# Reviewing a minibinder against a DsrE family protein

The binder covers a compact patch of a bacterial DsrE family protein: a short loop with accessible backbone, the helices on either side, and a neighboring stretch of chain. Lysines and arginines surround a hydrophobic spot formed by a phenylalanine, a cysteine and a proline.

Target sequence: MAEELKLLIHVAQKERWDIATKNALNFLKTAKEGETLKVVLIANGDSVTRCTKCDRALFDNLKQLVLDGGKVFLCENSLRNFEIPKSRLPEVFDTVPAAIRALVDYQRDGWIYVRP

Starting binder, 81 residues: SPYELMKAMSPEQIREMIQEGLRDYLELGGVEHPDEIRAFIAKAEKAKTKEEFRALLDEILAQAKKNGDADYVVYLLAQNA

Structure prediction before any mutation:
Amino acid sequence: MAEELKLLIHVAQKERWDIATKNALNFLKTAKEGETLKVVLIANGDSVTRCTKCDRALFDNLKQLVLDGGKVFLCENSLRNFEIPKSRLPEVFDTVPAAIRALVDYQRDGWIYVRP
Amino acid sequence: SPYELMKAMSPEQIREMIQEGLRDYLELGGVEHPDEIRAFIAKAEKAKTKEEFRALLDEILAQAKKNGDADYVVYLLAQNA
């Protein structure tokens, strides 16, 4: 019997990127037979400030996460607050207009919320 | 790409992109052979024309490809454009 497990990881502080990204990668490795696993990261607050100059370990993990089918969204309101233009973001990042709204929408759509 | 970003930049802006990107690489990249990267920074100091900077970028990205770091170096250069 097929089962879809949808994990929503909220990154609200820049210090949480490493553990959040590793949690996502580890989750995707736990698929049992017949399971489809999905993971989305949504980042807001000062977490977005780390995305312009990631250290090598974070950059590699985010790249691997996206290759494994994960998605990473940054809050456009937060980017604006920190004066980070969307054009300066690496391709591994996408954006949502407002993280808080996206968090509500995902949870209404059956995504399980985790804040590492 | 850094090649496309160069089209709109002065030689001084290109030098800064390369040098600051490589300084970021030294700081953040876990570089095994930092002297090679410092040599590229020194070459960027001496380069004067866009043609010279293009040739230097060719060398930098060829070395980064050999090291398995091409995507990361491109990322850091772009963040300093």

All structures and binding effects described here are computed predictions, not laboratory measurements.

The starting design is the first lead. Its fifth helix lays Tyr72 and Tyr75 against the target's loop and Phe59, while the binder's Asp24, Asp69 and Asp71 form salt bridges with target Lys53, Arg56 and Lys63, respectively. Each step edits the current lead and is compared with it.

## Step 1: L28Y/Y72N/Y75L

The predicted effect of L28Y/Y72N/Y75L is a severe impairment, so the lead stays. In the lead, binder loop residue Leu28 rests against target Lys53 and Asp55, and both fifth-helix tyrosines hydrogen-bond to target backbone. The variant cannot be placed reliably. Plausibly, asparagine lacks the reach and leucine the hydroxyl to replace those tyrosines.

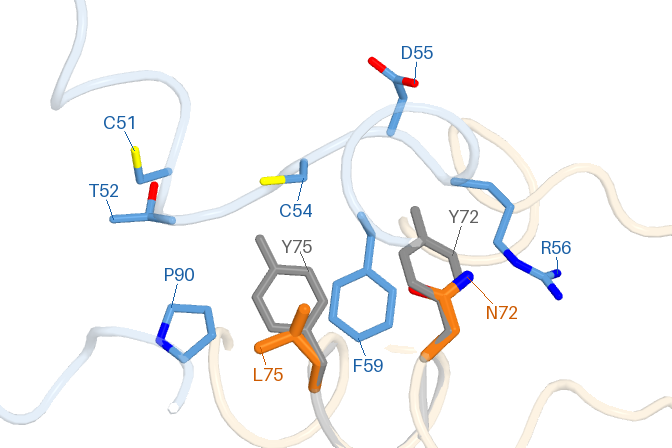
Y75L and Y72N overlaid on the earlier pose near target Cys54, Arg56, Phe59 and Pro90, with old side chains gray, new ones orange and target residues blue. Each close-up shows one of several predicted models, with close polar atoms joined by dashes; some don't hold up in repeat predictions, and the text doesn't count them.

## Step 2: Y75E/Q79S

The Y75E/Q79S variant is expected to bind more weakly than the current lead and is dropped. Binder Tyr75 lies against target Cys54, Phe59 and Pro90, while Gln79, a turn along, meets target Thr52 and Arg88. Neither replacement holds a lasting contact, and the binder sits differently. Charged glutamate probably suits the hydrophobic spot poorly.

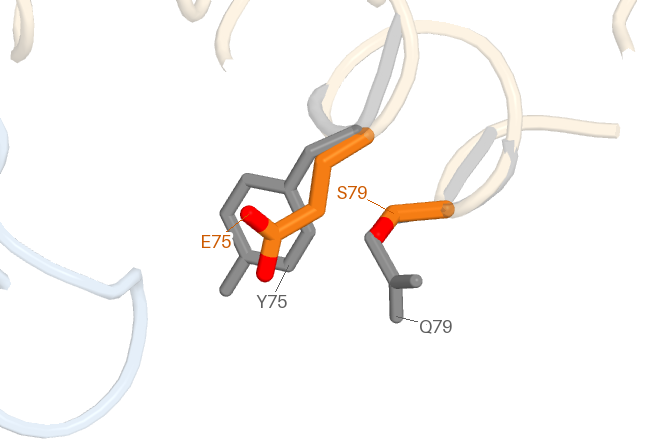
Y75E and Q79S, with the old binder overlaid on the new pose.

## Step 3: D24Y/Y72E

When D24Y/Y72E is modeled, the complex is greatly destabilized, and the lead stands. The edits remove the second helix's salt bridge to target Lys53 and the ring that covers target Asp55, Arg56 and Phe59. No dependable arrangement emerges, perhaps partly because glutamate would bring negative charge close to Asp55.

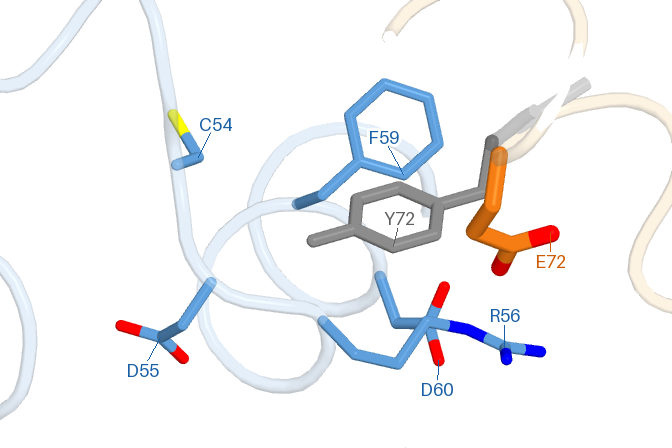
Y72E overlaid on the earlier pose near target Asp55, Arg56, Phe59 and Asp60.

## Step 4: D71N/Y72K

Introduced into this binder, D71N/Y72K sharply impairs predicted binding and is discarded. Neutral asparagine cannot keep the salt bridge to target Lys63, and lysine puts a positive charge where a ring lay against target Arg56. Repulsion is plausible, but the variant's placement is too uncertain to show it.

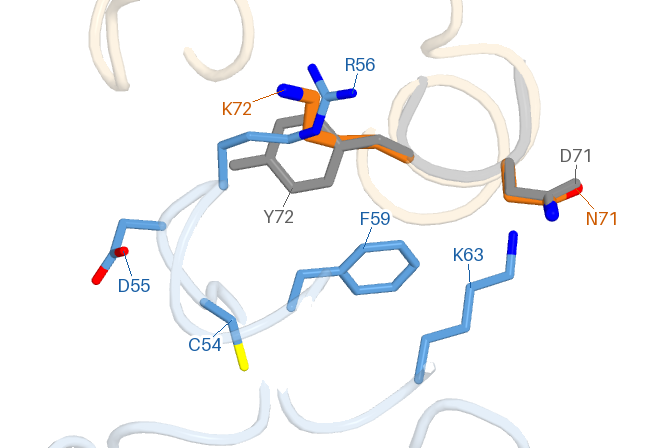
Y72K and D71N overlaid on the earlier pose near target Arg56, Phe59 and Lys63.

## Step 5: D24N/Y25F

In the D24N/Y25F variant, the modeled interaction is strengthened, making it the current lead. On the second helix, Asn24 only grazes target Lys53, where aspartate formed a salt bridge. Binder position 25 has no persistent target contact before or after. The contacts do not explain the gain.

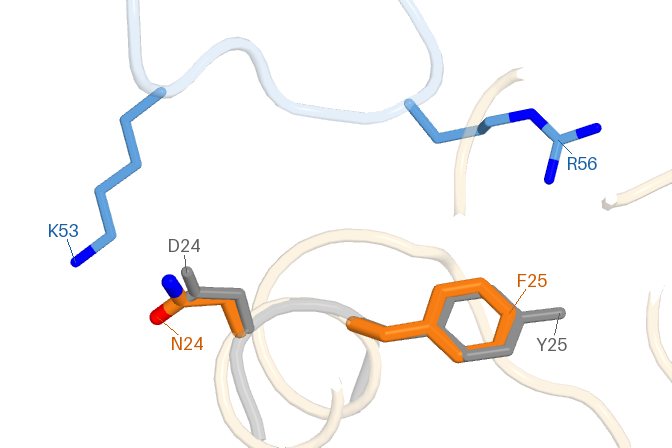
D24N and Y25F with target Lys53 and Arg56.

## Step 6: L28M/Y72I

L28M/Y72I is predicted to impair binding heavily and is not kept. Methionine could in principle retain Leu28's backbone hydrogen bond to target Arg56, but isoleucine cannot reproduce Tyr72's bonds to the backbone of target Cys54 and Arg56. The variant finds no convincing fit, suggesting that hydrophobicity alone is insufficient here.

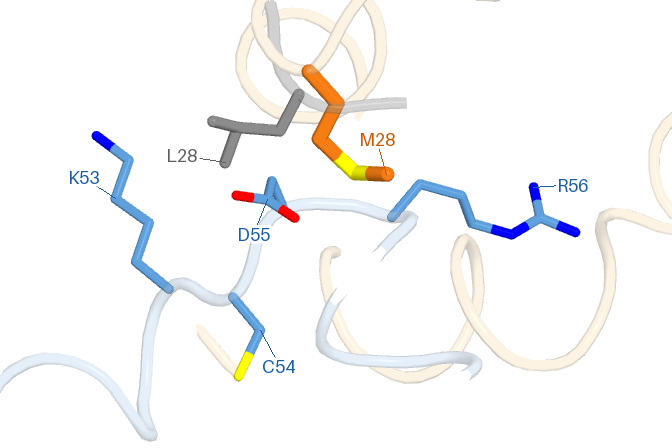
L28M overlaid on the earlier pose near target Lys53, Asp55 and Arg56.

## Step 7: D69S/Q79R

For D69S/Q79R, the prediction is a large impairment, leaving the lead unchanged. Serine gives up Asp69's salt bridge to target Arg56. Arginine replaces a glutamine bonded to the backbone of target Arg88, adding positive charge beside a basic residue. Either could account for the lack of a reliable binding mode.

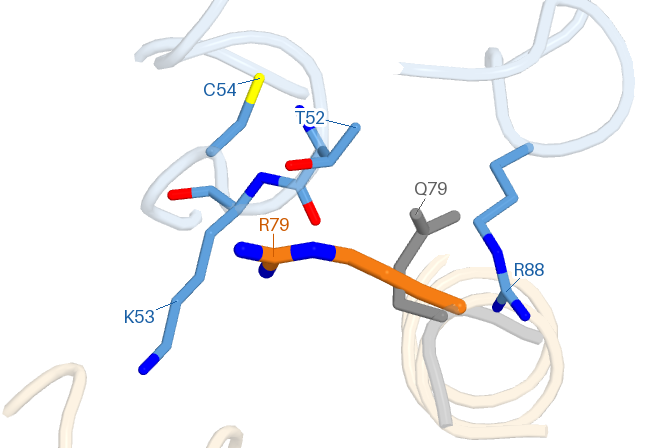
Q79R overlaid on the earlier pose near target Thr52, Lys53 and Arg88.

## Step 8: G29Q/G30P/A78Q

The G29Q/G30P/A78Q variant is expected to bind more strongly and becomes the current lead. Where binder loop residue Gly29 only brushed target Arg56, glutamine lies along it and hydrogen-bonds to it. Pro30 makes no regular contact but may stiffen the loop, and Gln78 loses alanine's faint contact with target Arg88. Gln29 is a plausible contributor, though it is not tested alone.

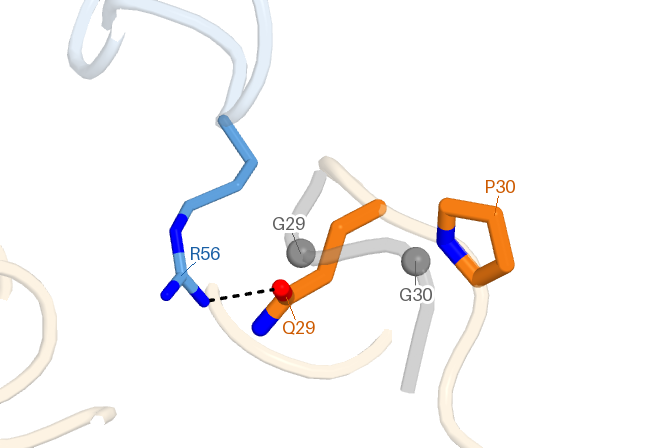
G29Q and G30P with target Arg56.

## Step 9: Q29M/Y72E/A81E

Modeling Q29M/Y72E/A81E gives a much less stable complex, so the lead holds. Methionine lacks the amide with which Gln29 can bond to target Arg56, and glutamate again removes Tyr72's ring. The binder's terminal Ala81 only skims target Arg88, and the variant is too poorly placed to tell whether Glu81 reaches it.

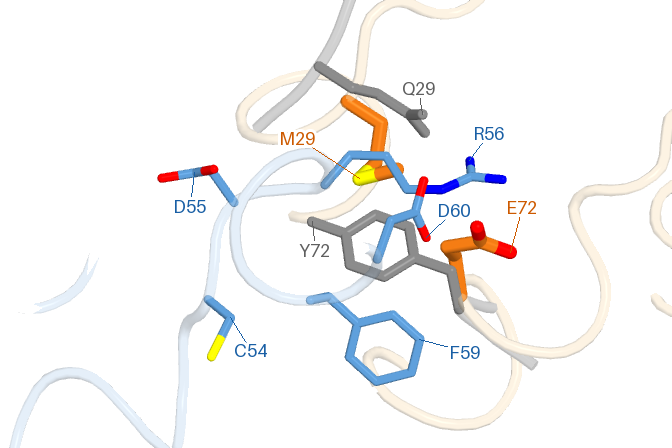
Y72E and Q29M overlaid on the earlier pose near target Asp55, Arg56 and Phe59.

## Step 10: D71L/Q79R

In this binder, D71L/Q79R greatly weakens computed binding and is set aside. Leucine might still meet target Phe59, as Asp71 does, but cannot pair with target Lys63. Arginine again replaces the glutamine beside target Thr52 and Arg88. No trustworthy pose results, possibly reflecting a poorer charge match.

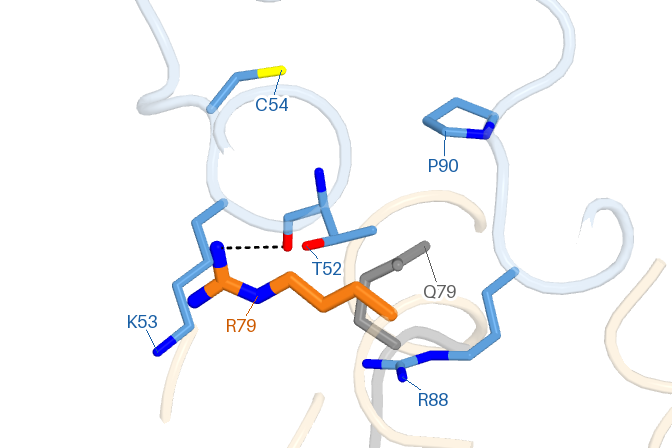
Q79R with target Thr52, Arg88 and Pro90.

## Step 11: N24S/D69Y

With N24S/D69Y, the predicted interaction is weakened, and the lead remains. Binder Ser24 loses a marginal contact with target Lys53, while Tyr69 only grazes target Arg56. The lost salt bridge at position 69 seems the likelier cost.

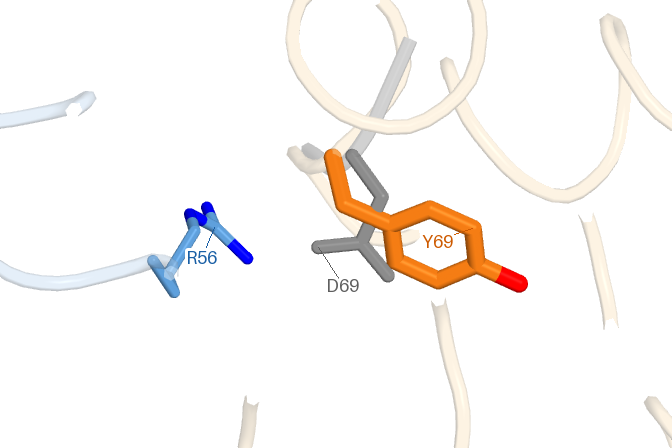
D69Y with target Arg56.

## Step 12: Q29G/D71E

Q29G/D71E is predicted to impair binding and is dropped. Binder Glu71 keeps both the contact with target Phe59 and the salt bridge to Lys63. Gly29 loses the hydrogen bond to target Arg56, although binder Pro30 now leans on that arginine. The lost glutamine may matter more than the longer acid.

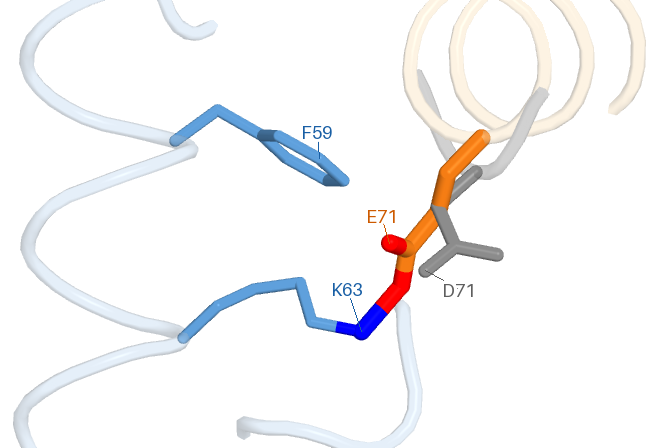
D71E with target Phe59 and Lys63.

## Step 13: N24D/E27R

N24D/E27R is a predicted wash and is not carried forward. On the second helix, Glu27's salt bridge to target Lys53 gives way to an arginine of like charge nearby. Meanwhile, binder Asp24 regains its bridge to that lysine and binder Asn80 hydrogen-bonds to it, so gains and losses may cancel.

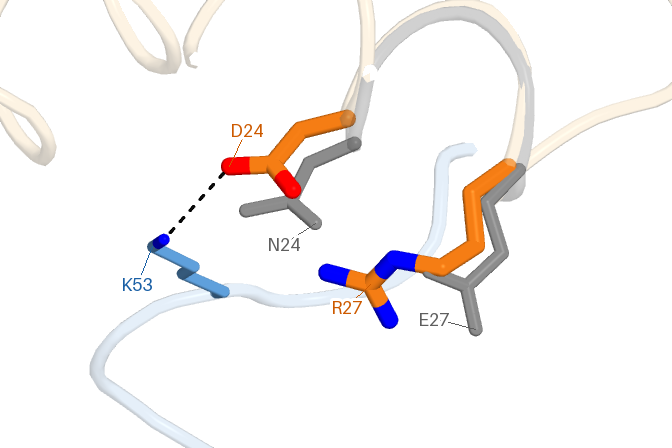
N24D and E27R with target Lys53.

## Step 14: D69R/Y72L/Q79R

The D69R/Y72L/Q79R variant is expected to bind far more weakly than the current lead, which stays. Arginines replace the binder's partners for target Arg56 and Arg88, while leucine lacks Tyr72's hydroxyl. Repulsion and lost hydrogen bonds could both explain why it has no well-defined position.

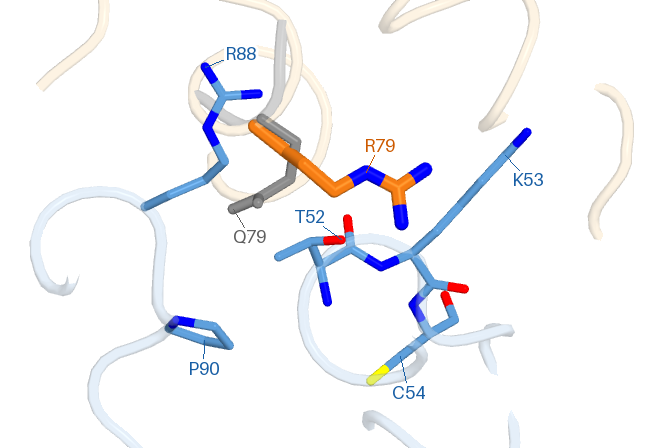
Q79R overlaid on the earlier pose near target Thr52, Arg88 and Pro90.

## Step 15: Q29G/I37V/D71A

When Q29G/I37V/D71A is modeled, the complex is destabilized, and the edits are discarded. Binder Ala71 still meets target Phe59 but loses Lys63. Target Arg56 gains contact with binder Pro30 yet loses its hydrogen bonds to positions 28 and 29, and Leu28 leaves target Asp55. Third-helix position 37 remains off the interface. A looser loop and the missing charge may both contribute.

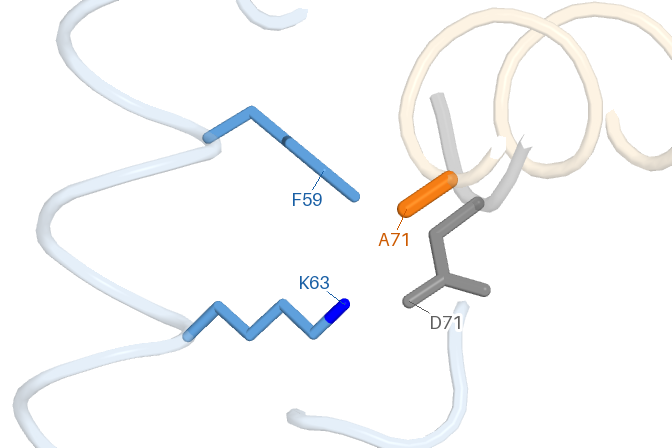
D71A with target Phe59 and Lys63.

## Step 16: M6I/E20Q

Introducing M6I/E20Q improves predicted binding, and this variant becomes the current lead. Neither position, on the binder's first and second helices, engages the target consistently before or after. The contacts leave the gain unexplained.

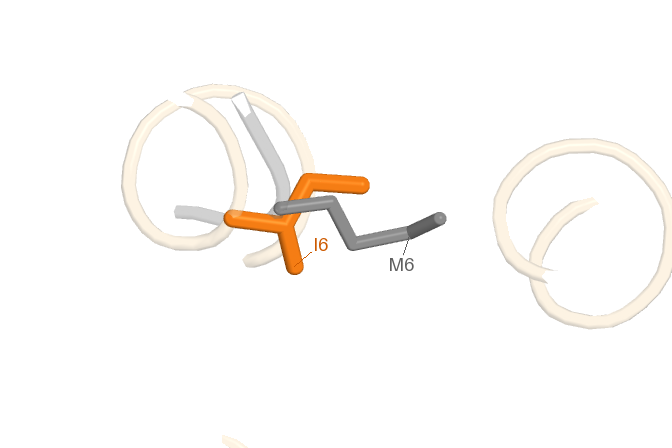
M6I, with no target residue close enough to draw.

## Step 17: N24D/F25L/A70L

In the N24D/F25L/A70L variant, the computed interaction is greatly weakened, so the lead stands. Target Lys53 gains bonds to binder Asp24 and Asn80 but loses its bridge to Glu27. Leu25 gives up phenylalanine's slight contact with target Arg56, and fifth-helix Leu70, like alanine, stays off the interface. These exchanges hardly explain so large a loss; the leucines may disturb the binder's own packing.

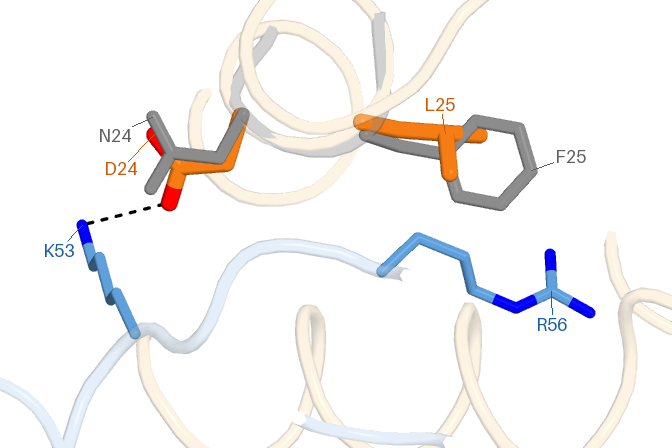
N24D and F25L with target Lys53 and Arg56.

## Step 18: E27Y/G68Q/Y72N

E27Y/G68Q/Y72N is predicted to impair binding severely and is not kept. It removes the salt bridge to target Lys53 and the ring against target Phe59. Glutamine may also distort the binder loop where Gly68's backbone bonds to target Arg56. The variant cannot be positioned with any certainty.

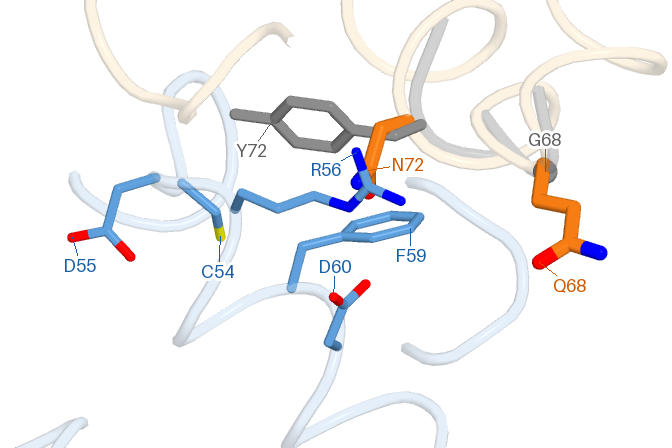
Y72N and G68Q overlaid on the earlier pose near target Asp55, Arg56 and Phe59.

## Final design: M6I/E20Q/D24N/Y25F/G29Q/G30P/A78Q

The best design combines steps 5, 8 and 16. It is predicted to bind far better than the start, with a confidently modeled interface.

Final sequence: SPYELIKAMSPEQIREMIQQGLRNFLELQPVEHPDEIRAFIAKAEKAKTKEEFRALLDEILAQAKKNGDADYVVYLLQQNA

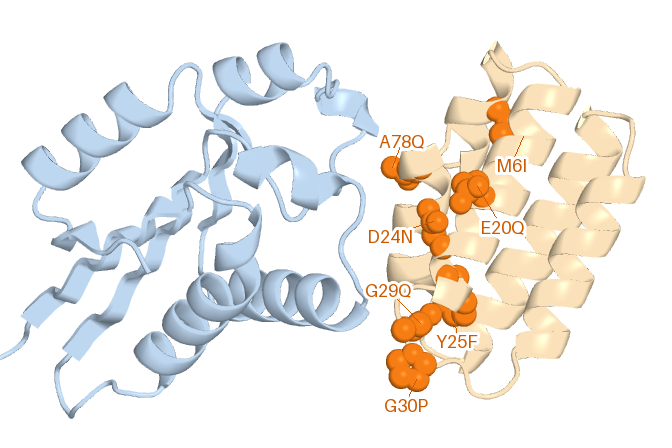
The final complex, with the target pale blue, the binder pale orange and side chains that differ from the start as orange spheres.

## What this target wants

The predictions favor tyrosines at binder positions 72 and 75, whose rings cover target Phe59 while their hydroxyls bond to backbone in and around the loop. Every variant lacking Tyr72 fares far worse, although each carries other edits too.

Around that core, they favor acids at binder positions 27, 69 and 71, facing target Lys53, Arg56 and Lys63. Binder Leu28 and Gly68 hold Arg56 through their backbones, Gln29 adds a polar side chain against it, and neutral Gln79 suits the edge at target Thr52 and Arg88. Ile6, Gln20, Asn24, Phe25, Pro30 and Gln78 are worth retaining in the binder, though their individual contributions are unknown.

The predictions argue against replacing either tyrosine, reverting position 29 to glycine, removing an acid without compensation, or adding positive charge along the contact face of the fifth helix.